Biochemist: The starting design is a nanobody against a DUF3253 domain-containing protein from Chitinophaga, both numbered sequentially along the chain.

Target: MHQNSIISKQIISTVTQRGPDKSTCPSEIARMLFADNWRDYMQQVRDVAIDLQKKGLIIITQKGLPVDINDFKGPIRIKLQNKL

Starting nanobody: QVQLVESGGGLVQAGGSLRLSCAASGFISNVWRMEWYRQAPGKEREGVALIWINGHGTRYADSVKGRFTISRDNAKNTVYLQMNSLKPEDTAVYYCNVNLLREDGEQERYWGQGTQVTVSA

Backbone model:
């Protein structure tokens, strides 16, 4: 709960600061929060990003296209949802 | 709480223009974007345009791109929808909403009562 709250706030802060036309990624968020241990938190960051997508705040993409949040692998981008 | 008042609707001939206003009042915090929606009789409410309060731009439904412009004045809690080249299919009740973003990523939308736009052939 505490770490998920910190991760959520960092993703929200980063995507809102950058706006809907720019993105971030799990490794960037993890490095901001966990320094040398960032690799250990990659899946936790992805899980929080999935939660934020379910709330309608962000969209997870690969190569510019939305992923299936139940079945994706490899590098992703995280950006603000801009659909009406 | 939050109160939204839409105005500027009316009857206009096809090809004409209208400018809608949406004023938000009351105690509001964490507003991060405002949106216009519309609902024609017997249809579902659909999104028309949005504007990011933090200055990150606007988005439009494909059906209105190039004809409608959403904008915000310096008051920050008032938004406009300039509607040009209106078509009969734009006839609807137009609603604005404010979207509040919580720290946990939850969003809350507050809606106005709407303003009628009628475009005659």

How does it sit?

Structural biologist: All structures and outcomes here are computed predictions, not experimental measurements. Trp32 in CDR1 lies against target Thr16, Leu57 and Leu80. In CDR2, Leu50 meets target Leu84, Trp52 rests on target Pro20, Leu80 and Asn82, and Asn54 and His56 hydrogen-bond to the backbone of target Thr16. CDR3 reaches target Lys9 and the stretch from Lys55 to Leu57.

Biochemist: What do V48A and L50A do together?

Structural biologist: The predicted effect is negative. Framework position 48 only grazes target Leu84 either way, but Ala50 gives up most of leucine's packing there, and the binder's His56 loses several contacts. Lost nonpolar contact is a plausible cause, though the replacements aren't separated. The starting design remains the parent sequence.

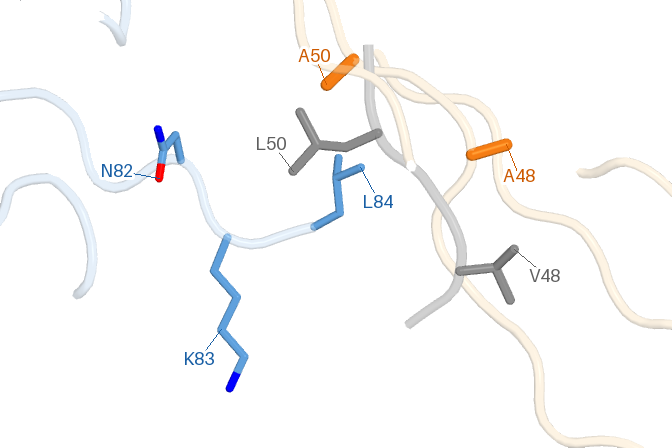
L50A and V48A near target Asn82, Lys83 and Leu84, with old side chains gray, new ones orange and target residues blue. Throughout, dashed lines are the polar contacts of just the one model drawn; a bond that most other predictions lack is treated as absent in the text.

Biochemist: And L101Q with E106W, in CDR3?

Structural biologist: That variant is predicted to bind worse. Position 101 still contacts target Leu57, and position 106 target Lys55. Polar glutamine may suit a leucine partner less well, but either replacement could be responsible.

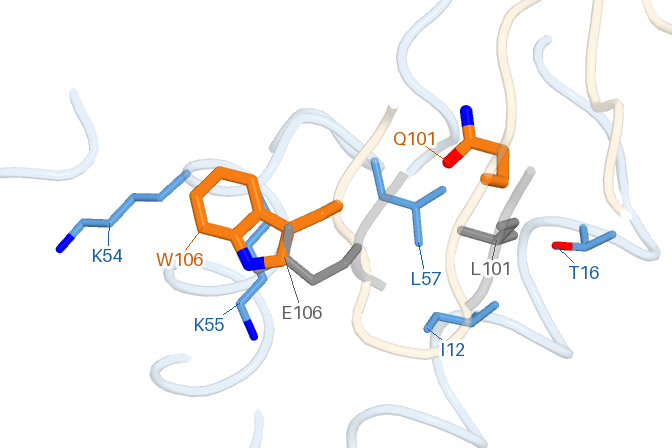
L101Q and E106W with target Ile12, Thr16, Lys55 and Leu57.

Biochemist: What about A49K with N54E?

Structural biologist: A large predicted loss, with no reliable pose. Framework Ala49 only brushes target Leu84, while Asn54 bonds to the backbone of target Thr16. Glutamate cannot donate a hydrogen bond as asparagine does, and lysine might crowd the framework, but both explanations are guesses.

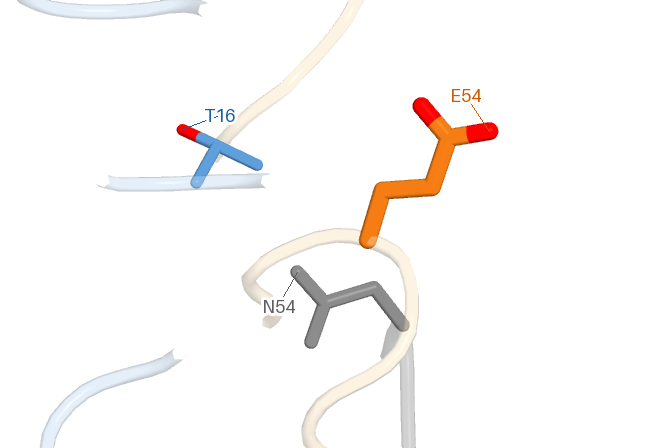
N54E beside target Thr16.

Biochemist: V48L with E106S?

Structural biologist: Predicted binding is essentially unchanged. Leu48 stays as marginal to target Leu84 as valine, and Ser106 gives up most of glutamate's contact with target Lys55. That contact seems dispensable here. The parent sequence stays.

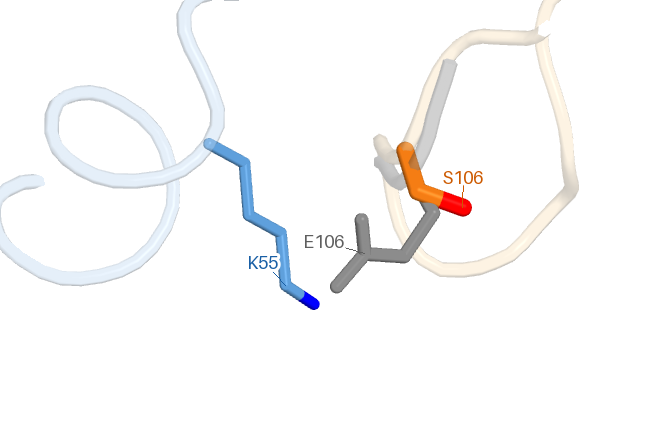
E106S beside target Lys55.

Biochemist: How do G105L and Q107K fare?

Structural biologist: The modelled interaction gets stronger. In CDR3, Gly105 only skims target Ile12, Leu52, Lys55 and Leu57, whereas leucine settles against target Ser8. Lys107 trades glutamine's bond to the backbone of target Gly56 for packing on target Leu57, and the binder's Glu106 gains a salt bridge to target Lys55. These gains may outweigh the hydrogen bonds lost. Both replacements enter the parent sequence.

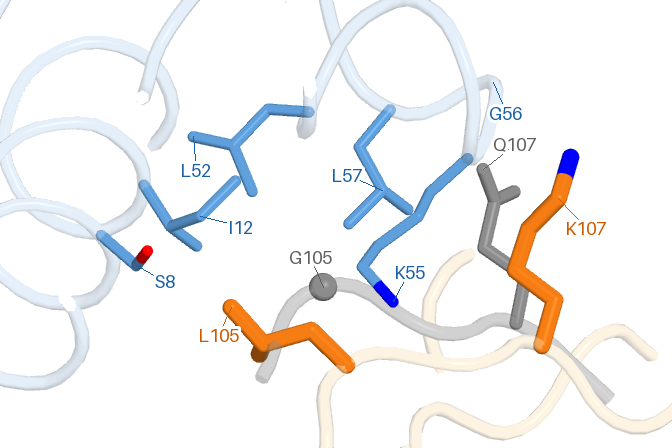
G105L and Q107K among target Ser8, Ile12, Leu52, Lys55, Gly56 and Leu57.

Biochemist: Then G47N with D104N?

Structural biologist: The pair is predicted to be damaging. Framework Asn47 presses on target Leu84, which glycine hardly reaches, while position 104 in CDR3 stays at the fringe of target Lys55. An amide against leucine, or a lost negative charge near lysine, could account for it.

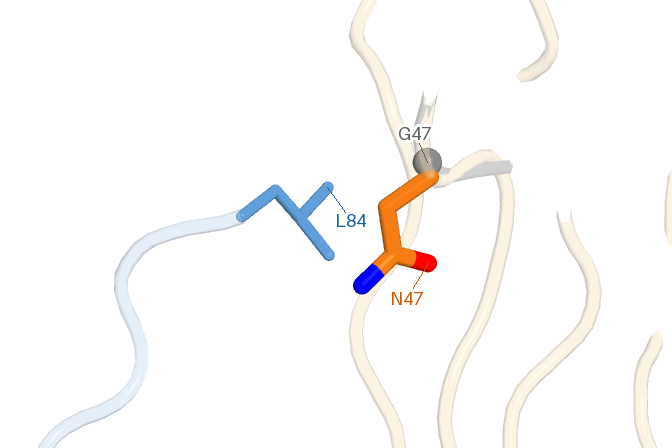
G47N near target Leu84, with the old binder laid onto the new pose.

Biochemist: What happens with L50E and E103Q?

Structural biologist: Predicted binding is far worse, and the complex has no dependable arrangement. The variant puts a charge where Leu50 meets target Leu84 and removes the charge behind Glu103's salt bridge to target Lys9. Either could be costly.

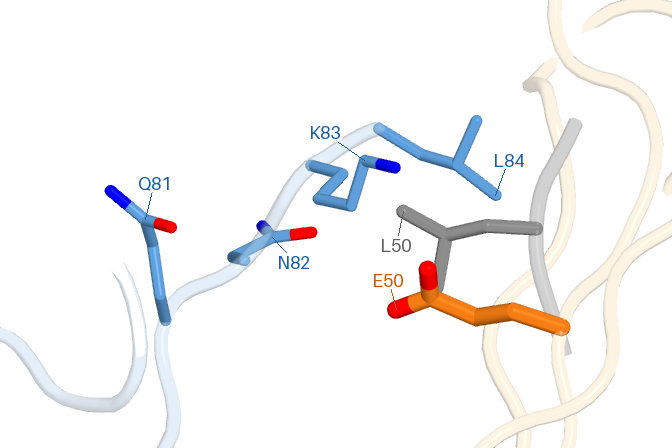
L50E beside target Gln81, Asn82, Lys83 and Leu84.

Biochemist: And I53P with E106Y?

Structural biologist: A predicted gain. Position 53 in CDR2 has no lasting target contact before or after. Tyr106 gives up the salt bridge to target Lys55 but still lies against it. An aromatic ring can suit lysine's long side chain, and proline might stiffen the loop, so the credit can't be assigned. Both are carried forward.

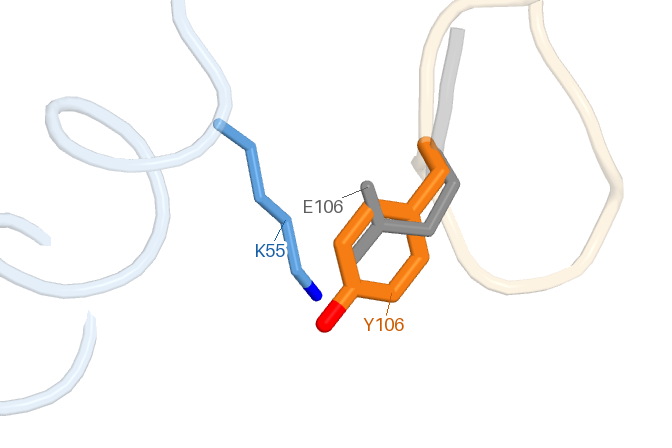
E106Y beside target Lys55.

Biochemist: What of L50M with Y106A?

Structural biologist: The modelled interaction gets weaker. Met50 keeps target Leu84 and adds Asn82, but Ala106 loses hold of target Lys55. The binder's Arg33, His56 and Lys107 also lose bonds to the target backbone. Either the missing ring or the altered fit at 50 could be behind it.

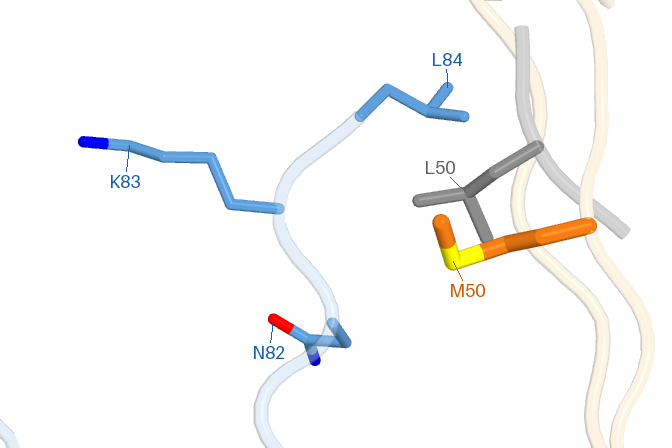
L50M with target Asn82, Lys83 and Leu84.

Biochemist: G47L together with W52A?

Structural biologist: The predicted effect is strongly negative, leaving no trustworthy pose. Trp52 covers target Pro20 and Leu80 and hydrogen-bonds to target Asn82, a job alanine is too small for. Leucine also adds bulk where Gly47 sits near target Leu84, so the tryptophan's share is uncertain.

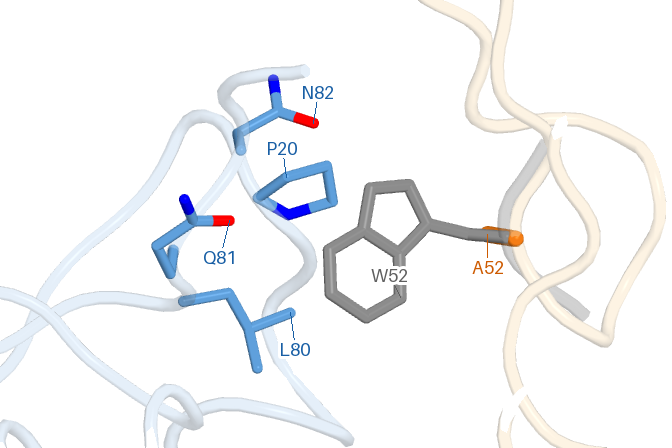
W52A with target Pro20, Leu80, Gln81 and Asn82, the variant laid onto the earlier design's pose.

Biochemist: What does G47S do alone?

Structural biologist: It is predicted to bind worse. Serine makes closer contact with target Leu84 than glycine, and the binder's Arg59 now touches that leucine too. Added contacts don't explain a loss; perhaps this framework position needs glycine's small size or backbone freedom.

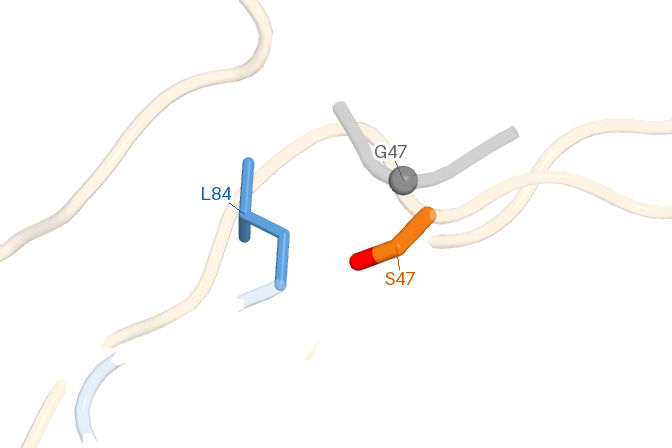
G47S beside target Leu84.

Biochemist: And L50N alone?

Structural biologist: A large predicted loss. Asparagine keeps contact with target Leu84 and adds a hydrogen bond to target Asn82, but the binder's Arg33 loses its bonds to target Gln81 and the Lys83 backbone. A polar group here seems to disturb the neighbouring network more than it contributes.

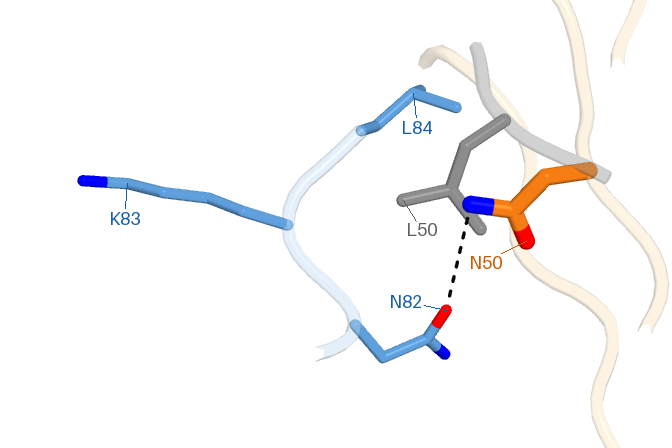
L50N with target Asn82, Lys83 and Leu84.

Biochemist: How about L105F?

Structural biologist: It is predicted to be advantageous. Where leucine rests on target Ser8, phenylalanine also reaches Lys9, Ile12 and Leu52. The broad ring probably covers this largely nonpolar patch between helices better, even though the binder's Lys107 loses a bond to the backbone of target Gly56. Phe105 joins the parent sequence.

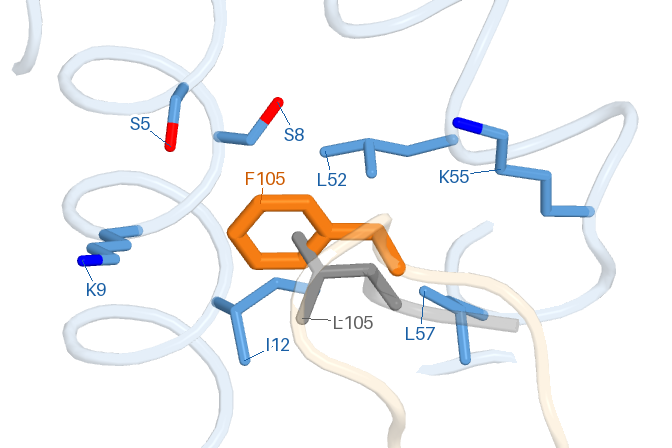
L105F among target Ser8, Lys9, Ile12 and Leu52.

Biochemist: What does L50W do?

Structural biologist: The modelled interaction gets much weaker. Tryptophan spreads over target Gln81 through Leu84, well beyond leucine's reach. However, the binder's Arg33, Trp52 and His56 lose hydrogen bonds to target Lys83, Asn82 and Thr16 respectively. The ring may be too large to fit without displacing them.

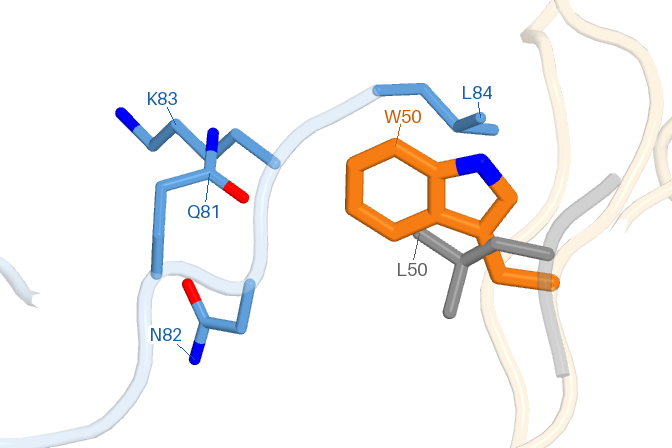
L50W with target Gln81, Asn82, Lys83 and Leu84.

Biochemist: And L50E paired with Y106M?

Structural biologist: That is predicted to be very damaging. Met106 keeps tyrosine's contact with target Lys55. Glu50 still touches target Leu84, adds Asn82 and bonds to the Lys83 backbone, yet the same hydrogen bonds vanish as with Trp50. That points toward position 50, though methionine may contribute.

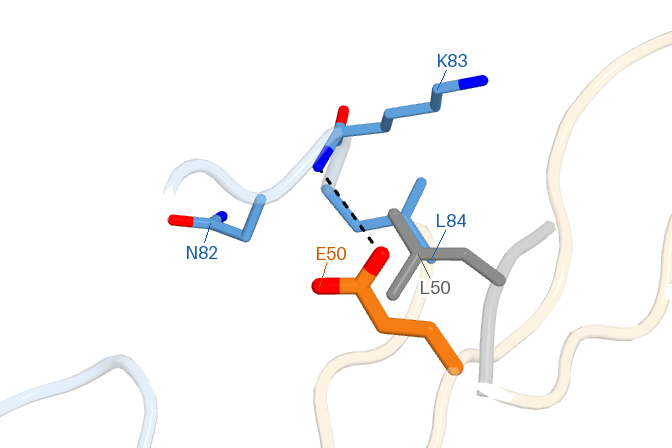
L50E with target Asn82, Lys83 and Leu84.

Biochemist: What about W52G with F105Q?

Structural biologist: The variant is predicted to bind far worse, with no credible pose. It removes both the binder's ring on target Pro20 and Leu80 and its ring on target Ser8, Lys9, Ile12 and Leu52. Glycine and glutamine probably replace little of that nonpolar surface, but their separate costs are unknown.

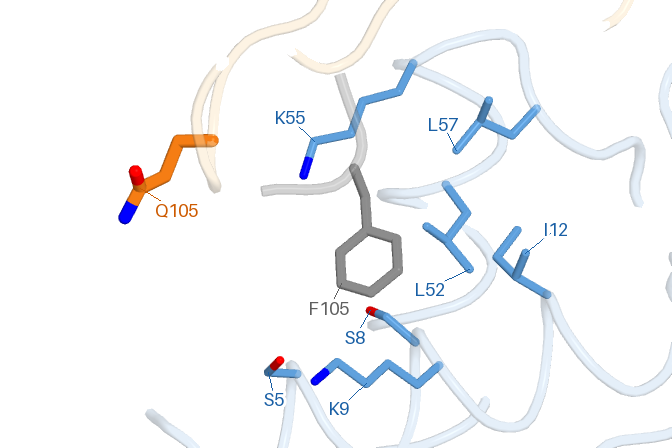
F105Q among target Ser8, Lys9, Ile12 and Leu52, the variant laid onto the earlier design's pose.

Biochemist: Which design comes out best overall?

Structural biologist: The one carrying I53P, G105F, E106Y and Q107K. It is predicted to bind far better than the start, and its modelled interface is well defined.

Final nanobody: QVQLVESGGGLVQAGGSLRLSCAASGFISNVWRMEWYRQAPGKEREGVALIWPNGHGTRYADSVKGRFTISRDNAKNTVYLQMNSLKPEDTAVYYCNVNLLREDFYKERYWGQGTQVTVSA

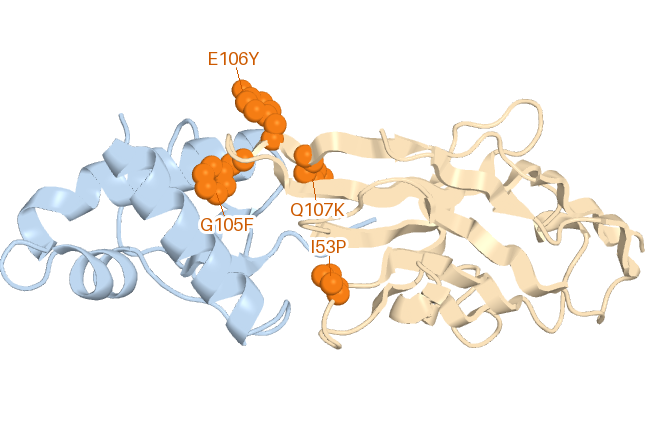
The whole final complex, with the target pale blue, the binder pale orange and side chains that differ from the start as orange spheres.

Biochemist: So what does this target want from a binder?

Structural biologist: The predictions favor nonpolar side chains sized to each patch. The clearest gain is phenylalanine at binder position 105, against target Ser8, Lys9, Ile12 and Leu52. Trp32 covers target Ile12, Leu57 and Leu80, although it is never varied, and Trp52 covers target Pro20 and Leu80. Leu101 and Lys107 lie on target Leu57, and Tyr106 on target Lys55, with support only from paired replacements.

At target Gln81 through Leu84, the predictions favor keeping Leu50 and Gly47, with Arg33, Trp52 and Arg59 supplying hydrogen bonds. They argue against polar, charged or oversized side chains at 50, any of the tested side chains at 47, and probably shrinking Trp52. An extra contact in that region is no predicted benefit when it costs the hydrogen bonds around it.